# Nanobody mutations against a Jiangellaceae DUF4262 protein

The target was a DUF4262 domain-containing protein from Jiangellaceae.

Target sequence: MALGTCTPLQRQQWQDQEDAWLRDTVRRHGWAVQYAAGAPPFAYTVGLWSLGHPELLVYGLDLQASAWVLNQFGDKIRDGERFGPGRPLRLTGWSHRLQLFPFHDGDDPPVLGSAQRYYDRDAGDPVPALQLFWDDAGGRFPWDDGYDLPGGLQPAPRPHTPG

Starting nanobody, numbered sequentially along the chain: EVQLVESGGGLVQPGRSLTLSCAASGFTSSSDMMTWYRQAPGKQRELVAFIYGSFTIYADSVKGRFTISRDNAKNSIYLQMNSLRPEDTALYYCAAWSFKRWSTGRTPDYWGQGTQVTVSS

Predicted starting complex, target first:
């Protein structure tokens, strides 16, 4: 189907097929990784919430890097590790540090659309999720002075005054 | 208007226990994401414990000694602090991330005034 030209029926049929594949993947593997090409690209997990952990979302990485990062976290979570907001962390074999923050999916359609459908979540009841941020070559995150990647590559929440 | 009110702080001897409470009001429903932070004099504020529904996480320095819990009926969270040490001395804050559309920031949207915990050596 061409982007933006599908009929409502064609779109529903494709979505049903994708959802069926996703359910089978989660059943067989424990979670699935969904990737959305775009500007910026992003990826997220579907299935971690059933394991007792919020879903994970990352922006600004290509398909291979996104899948690798999210599957690393998935493997660790399956083994009983838990990840949440806190100090930056590292994955063995990757040069970037990572930091997690809560993600509220308030969009229509949702950012985690496949996860919302998988868990049968109504509008206004977003699936629990955390966003992974990764640092640049200088060890800076999007909110740090001197961050040297495009500002919109990792959509950050609007800066908030402390307190 | 959301308000968070901490209580239960005080002066305690090392090795003893203390329970902090945080009562929340002004929510139409309980916030799913709540946090205890602490700040010692001259130090940066640090996350102590985070609760998100039934999901919990702890700072390494308190893991195994502190437990965060929630009572939805009372719209409250608690921090059970066992085996207290002098380095746990700090001003402890309760904080909440709202699922409201306007905030998914790096810092919680709502903060209490804090409750002082002092562990004398």
């Amino acid at each position: 189907m061409a982007l933006g030209t599908c009929t409502p029926l064609q779109r529903q049929q494709w979505q049903d097929q994708e959802d069926a594949w996703l359910r089978d993947t989660v059943r067989r593997h424990g979670w699935a990784v969904q990737y959305a090409a775009g500007a910026p690209p992003f990826a997220y997990t579907v299935g971690l919430w059933s394991l007792g952990h919020p879903e994970l979302l990352v922006y600004g990485l290509d398909l291979q890097a996104s899948a690798w990062v999210l599957n690393q976290f998935g493997d660790k979570i399956r083994d009983g590790e838990r990840f949440g907001p806190g100090r930056p962390l590292r994955l063995t074999g990757w040069s970037h540090r990572l930091q997690l923050f809560p993600f509220h999916d308030g969009d229509d359609p949702p950012v985690l659309g496949s996860a919302q459908r998988y868990y049968d979540r109504d509008a206004g009841d977003p699936v629990p999720a955390l966003q992974l941020f990764w640092d640049d070559a200088g060890g800076r995150f999007p909110w740090d002075d001197g961050y040297d990647l495009p500002g919109g590559l990792q959509p950050a929440p609007r800066p908030h005054t402390p307190g | 208007e959301v308000q968070l009110v901490e209580s239960g702080g005080g002066l305690v001897q090392p090795g003893r226990s203390l329970t902090l409470s945080c009562a929340a009001s002004g929510f139409t429903s309980s916030s799913d994401m709540m946090t205890w932070y602490r700040q010692a004099p001259g130090k940066q504020r640090e996350l102590v414990a985070f609760i998100y529904g039934s999901f919990t996480i702890y700072a390494d320095s308190v893991k195994g000694r502190f437990t965060i819990s929630r009572d939805n009926a009372k719209n409250s969270i608690y921090l059970q602090m066992n085996s207290l040490r002098p380095e746990d001395t700090a001003l402890y804050y309760c904080a909440a991330w709202s699922f409201k559309r306007w905030s998914t920031g790096r810092t919680p949207d709502y903060w209490g005034q804090g409750t002082q915990v002092t562990v004398s050596s």

All structures and binding outcomes described here were predicted by computation rather than measured.

## The CDR2 face and the ends of CDR3

Trial 1 made Ile57Pro in CDR2 of the starting nanobody, the initial baseline. The isoleucine had rested against target Arg82 and Phe83. Predicted affinity decreased, and the mutation was dropped. The variant could not be placed reliably on the target, so its contacts were unknown. Proline restricts the backbone and has little reach, and either property may have been a handicap here.

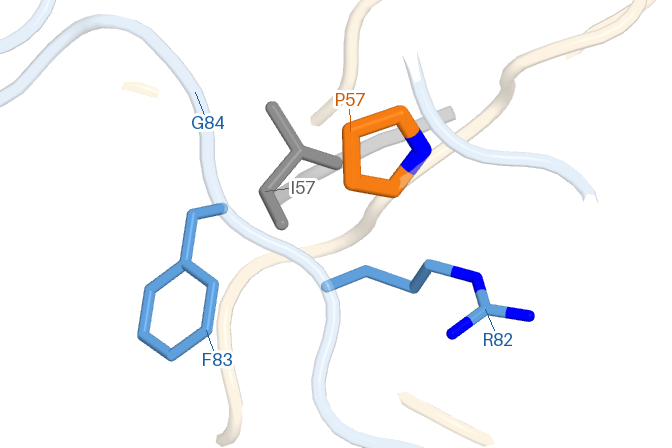
Ile57Pro beside target Arg82, Phe83 and Gly84, with the old side chain in gray, the new one in orange and target residues in blue. Throughout, dashed lines are the polar contacts of just the one model drawn; the text counts only contacts that most of the models share.

Trial 2 tested Trp97Phe in CDR3, where the tryptophan lay against target Pro102. The result was a decrease in predicted affinity, leaving the baseline as it was. No dependable bound structure emerged. Aromatic rings stack well on proline, and the smaller phenyl ring may have covered Pro102 less fully than the indole.

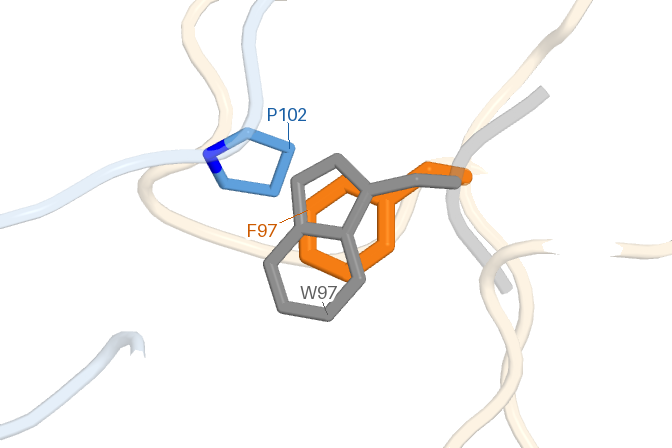
Trp97Phe shown with target Pro102.

In trial 3, Phe50Met replaced a CDR2 ring that sat on target Pro85. Predicted affinity decreased, so Phe50 stayed. The modelled complex was too uncertain to read contacts from. Methionine is hydrophobic too, but a flexible chain was plausibly a poor substitute for a flat ring of this size.

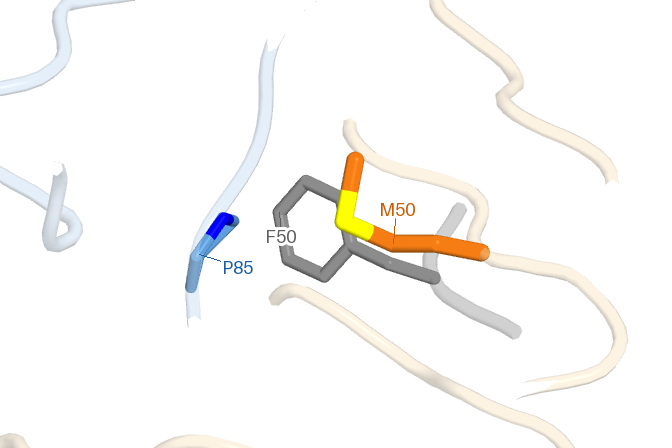
Phe50Met next to target Pro85.

Trial 4 introduced Asp109Trp near the end of CDR3, where the aspartate only grazed target His160. This decreased predicted affinity and was not kept. With no trustworthy placement of the variant, the cause remained open. The added bulk or the lost charge could have disturbed the shape of the loop.

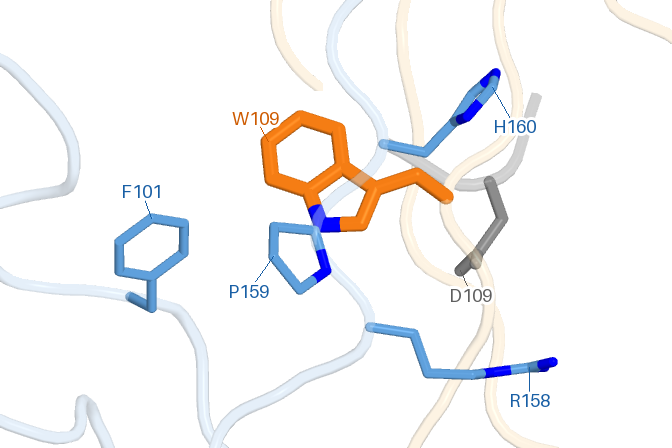
Asp109Trp with target Phe101, Arg158, Pro159 and His160.

## CDR1 and the CDR2 turn, facing target Pro102 and Trp49

Trial 5 made Met33Pro in CDR1, at a methionine in contact with target Pro102. Predicted affinity increased sharply, and the variant became the baseline. Binder Pro33 met the same target proline, while binder Tyr52 gained a contact with target Leu130. Since position 33 kept its partner, the benefit probably came from fit or rigidity: a compact ring may have steadied CDR1 and let neighbouring side chains settle closer.

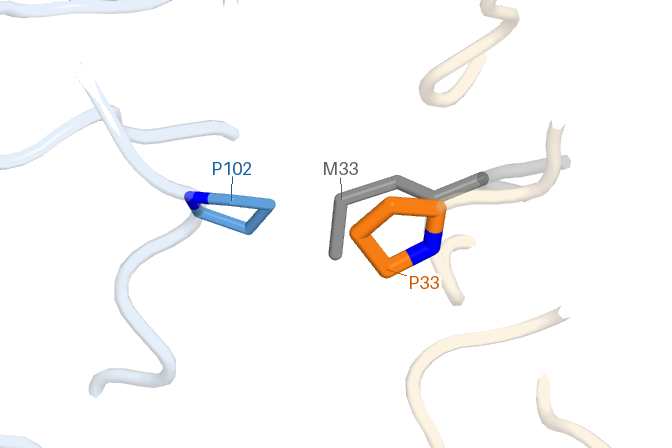
Met33Pro alongside target Pro102.

In trial 6, Gly53Ile added a side chain at a CDR2 position that had no lasting contact with the target. An increase in predicted affinity followed, and Ile53 joined Pro33 in the baseline. The isoleucine lay against target Trp49 and Pro128. Both offer nonpolar rings, so the likely gain was burial of a hydrophobic patch beyond the reach of glycine.

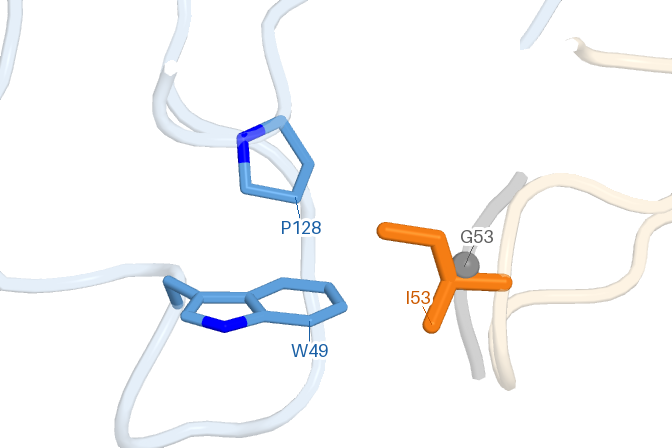
Gly53Ile with target Trp49 and Pro128.

Trial 7 changed the next residue with Ser54Phe. The serine had made only glancing contact with target Trp49. Predicted affinity was essentially unchanged, and the baseline kept its serine. The phenylalanine found no consistent partner, although binder Ile57 picked up target Gly84. Being near a hydrophobic patch was apparently not enough for the ring to engage it.

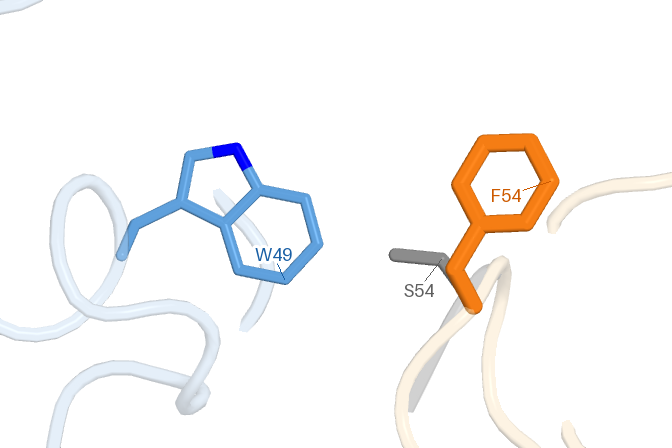
Ser54Phe and target Trp49.

## The middle of CDR3, near target Pro157

Trial 8 tested Thr104Ser. In the baseline, this threonine hydrogen-bonded to target Gln131 and sat against Gln131, Phe133 and Pro157. Predicted affinity stayed about level, and the mutation was not adopted. Serine retained only a light touch on Pro157. That the other contacts could go at no clear cost suggested that they contributed little, or that this stretch of loop was loosely positioned.

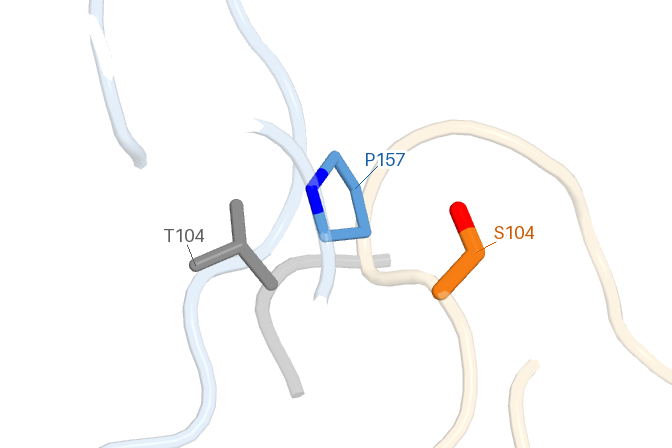
Thr104Ser near target Pro157, with the old binder superimposed on the new pose.

Trial 9 made Gly105Ile, at a glycine that skimmed target Phe101, Pro102 and Pro157. Predicted affinity decreased, so the glycine remained. Isoleucine brushed only Phe101. Elsewhere, binder Trp97 gained target Pro85 and Phe101, and binder Phe99 gained target Phe103. Those additions did not explain the decrease, but a bulky, branched residue may have forced CDR3 into a less favorable shape.

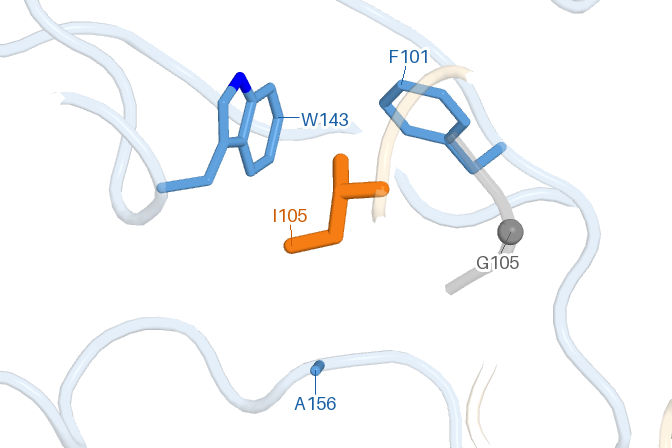
Gly105Ile with target Phe101, Trp143 and Ala156, the old binder overlaid on the new pose.

Trial 10 tried Gly105Ala at the same lightly engaged glycine. There was no appreciable change in predicted affinity, and the baseline stood. Alanine kept the faint contacts with target Phe101, Pro102 and Pro157 and added an equally faint one with Arg158. Taken with the isoleucine result, this suggested room for a methyl group but no reward for it.

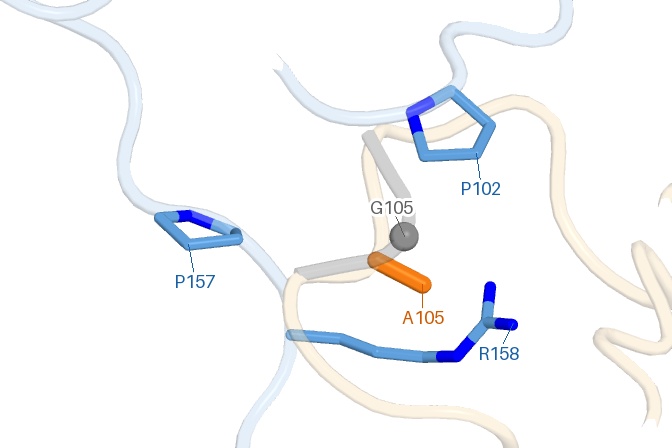
Gly105Ala beside target Pro102, Pro157 and Arg158.

## CDR2 against the target's Arg82 loop and Pro128

Trial 11 introduced Ile57Tyr, replacing the isoleucine that contacted target Arg82 and Phe83. Predicted affinity increased, and Tyr57 was carried forward with Pro33 and Ile53. The tyrosine extended along target Arg82, Phe83, Gly84 and Pro85, and binder Phe50 gained target Leu130. A flat ring probably suited this loop because glycine leaves the backbone accessible and proline offers a surface for stacking.

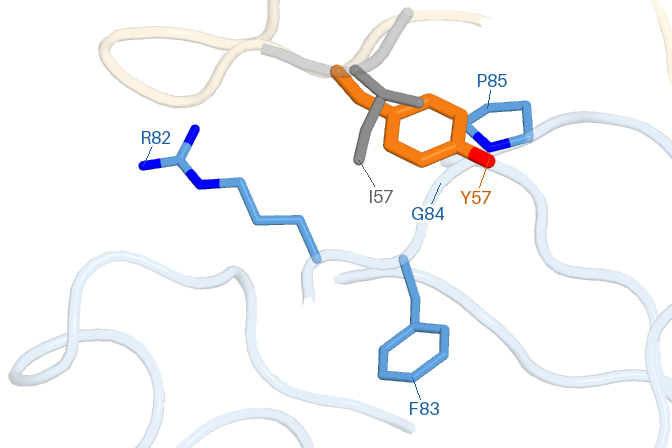
Ile57Tyr with target Arg82, Phe83, Gly84 and Pro85.

In trial 12, the mutation was Tyr52Ala. The tyrosine had formed a hydrogen bond to the backbone of target Phe103 and leaned on Pro128. Predicted affinity decreased steeply, and Tyr52 was retained. Alanine had no stable contact with the target. Binder Phe50 also lost target Leu130, and binder Thr56 lost a hydrogen bond to target Arg82. The tyrosine thus appeared both to bridge two target segments and to hold the rest of CDR2 in position.

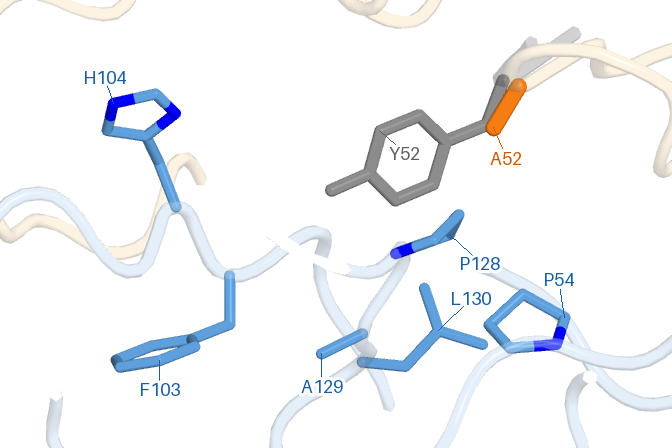
Tyr52Ala among target Pro54, Phe103, His104, Pro128, Ala129 and Leu130.

## The target segment from Pro102 to His104

Trial 13 made Phe99Trp in CDR3. The phenylalanine ring met target His104, while its backbone hydrogen-bonded to target His160. Predicted affinity held roughly steady, so the baseline did not move. Tryptophan spread over target Pro102, Phe103 and His104 without the His160 bond, and binder Glu46 formed a salt bridge with target Arg87. The gains and the loss may have offset each other.

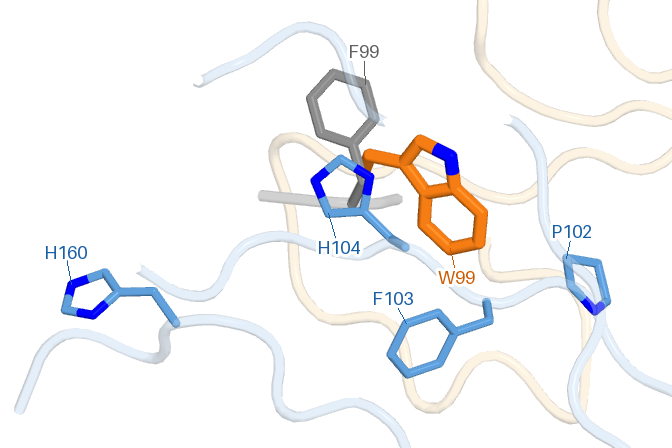
Phe99Trp with target Pro102, Phe103, His104 and His160.

Trial 14 tested Pro33Thr, at the CDR1 proline resting on target Pro102. The mutation decreased predicted affinity and was set aside. Threonine still touched Pro102, and binder Tyr52 added contacts with target Pro54 and Leu130 and a hydrogen bond to the backbone of Ala129. The contacts alone did not account for the result. Proline had now outranked both methionine and threonine, which pointed to its shape or its restraint of the backbone.

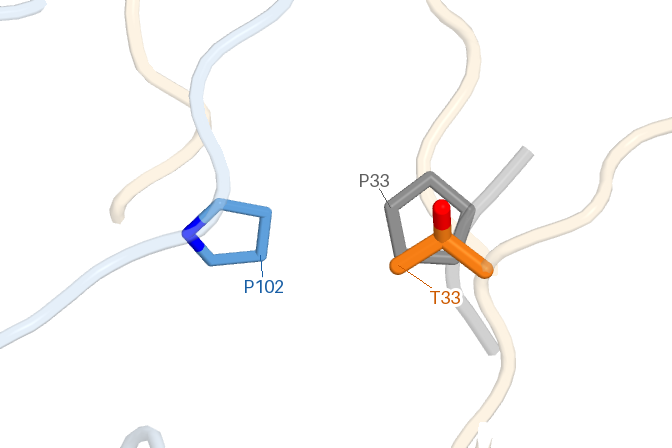
Pro33Thr next to target Pro102.

## CDR2 across target His53, Arg82 and Pro85

Trial 15 added a hydroxyl through Phe55Tyr, on a ring that lay against target His53, Pro54 and Arg82. Predicted affinity was much the same, and Phe55 stayed in the baseline. Tyrosine preserved those contacts and hydrogen-bonded to His53 and to the backbone of target Phe83. However, binder Ile53 lost target Trp49, and binder Thr56 lost a hydrogen bond to Arg82. The new bonds may only have repaid those losses and the cost of taking the hydroxyl out of water.

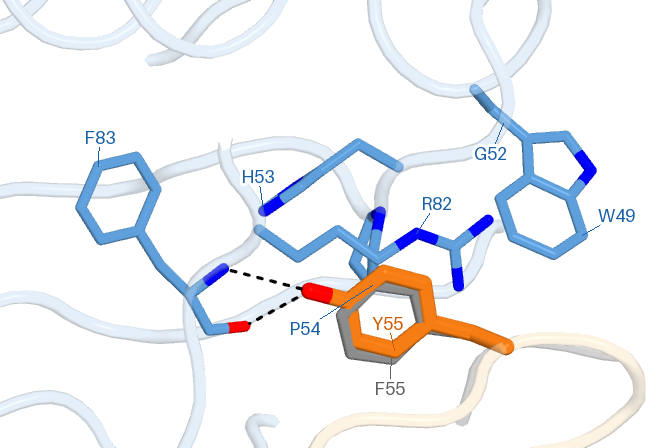
Phe55Tyr among target Trp49, Gly52, His53, Pro54, Arg82 and Phe83.

Trial 16 made Tyr57Arg, at the tyrosine spanning target Arg82 through Pro85. A large decrease in predicted affinity ruled it out. The prediction gave no reliable binding arrangement, so any explanation was tentative. Arginine would remove the aromatic surface and put a positive charge near target Arg82, where repulsion was plausible.

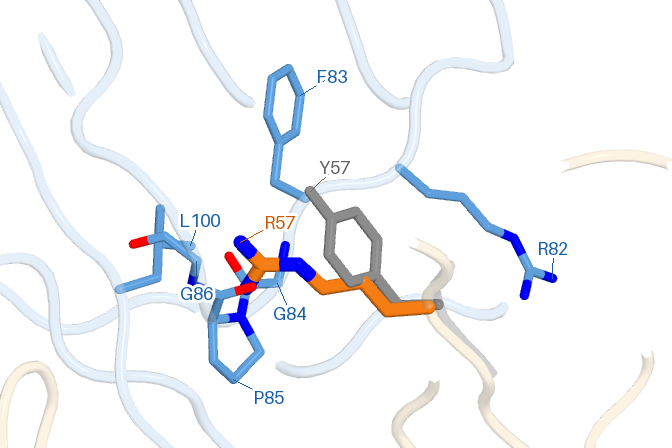
Tyr57Arg with target Arg82 through Gly86 and Leu100, the variant superimposed on the earlier design's pose.

In trial 17, Phe55Gln put an amide in place of the ring contacting target His53, Pro54 and Arg82. Predicted affinity decreased greatly, and the baseline was kept. Glutamine touched His53 and Pro54 and bonded to the backbone of target Phe83, but no longer lay against Arg82. Binder Thr56 lost its side-chain and backbone hydrogen bonds to that arginine, and binder Ile53 lost target Trp49. Binder Tyr52 gained target Pro54 and Leu130, and binder Trp97 gained target Pro85. Because tyrosine had been tolerated, the likely requirement was an aromatic ring that supported Arg82.

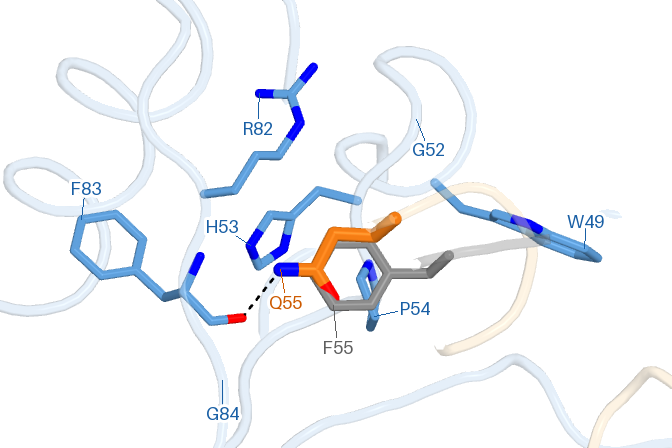
Phe55Gln with target Trp49, Gly52, His53, Pro54, Arg82, Phe83 and Gly84.

Trial 18 tested Phe50Trp, where the phenylalanine by then contacted target Pro85, Pro102 and Leu130. Predicted affinity showed a large decrease, and the mutation was rejected. Tryptophan kept Pro85 and Leu130 but exchanged Pro102 for target Gly84. Binder Phe55 left target Arg82 and gained target Trp49, Gly52 and Pro128, while binder Ile53 lost Trp49 and binder Thr56 lost its backbone bond to Arg82. The larger ring seemed to have displaced CDR2. With methionine also disfavored, both size and shape probably mattered here.

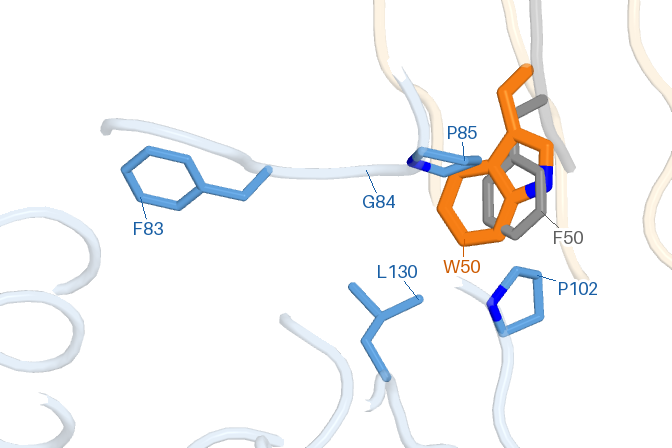
Phe50Trp beside target Phe83, Gly84, Pro85, Pro102 and Leu130.

## The whole interface

The best design was Met33Pro/Gly53Ile/Ile57Tyr, with a large increase in predicted affinity over the start and a confidently modelled interface.

Final sequence: EVQLVESGGGLVQPGRSLTLSCAASGFTSSSDPMTWYRQAPGKQRELVAFIYISFTYYADSVKGRFTISRDNAKNSIYLQMNSLRPEDTALYYCAAWSFKRWSTGRTPDYWGQGTQVTVSS

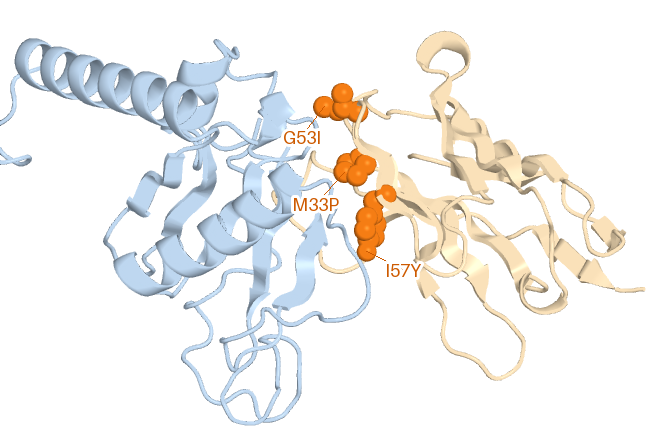
The final complex, with the target in pale blue, the binder in pale orange and the Met33Pro/Gly53Ile/Ile57Tyr side chains as orange spheres.

The predictions favored a binder whose CDR2 laid aromatic and hydrophobic side chains over the target's prolines and nearby loops. Position 50 did best with phenylalanine, against target Pro85, Pro102 and Leu130. Binder Tyr52 linked the backbone of target Phe103 to Pro128, and binder Ile53 covered target Trp49 and Pro128. Around target Arg82, the preferred arrangement was phenylalanine or tyrosine at position 55 and tyrosine at 57, with binder Thr56 hydrogen-bonding to the arginine between them. At target Pro102, the predictions favored proline at binder position 33 and tryptophan at 97.

CDR3 completed the modelled interface. Binder Phe99, Arg101, Trp102, Ser103 and Thr104 met the target stretches Pro102 to His104 and Pro157 to His160, often through backbone hydrogen bonds, and binder Arg106 rested on target Phe101 and Trp143. In the framework, Leu47 touched target Pro85. Of these binder positions only 99 and 104 were varied, and each tolerated a conservative change.

The predictions argued against proline or arginine at 57, alanine at 52, glutamine at 55, and methionine or tryptophan at 50. They also disfavored methionine or threonine at 33, a smaller ring at 97, and bulky residues at 105 or 109. Extra contacts alone were a poor guide: the favored mutations added coverage while leaving the CDR2 contacts around target Arg82 intact.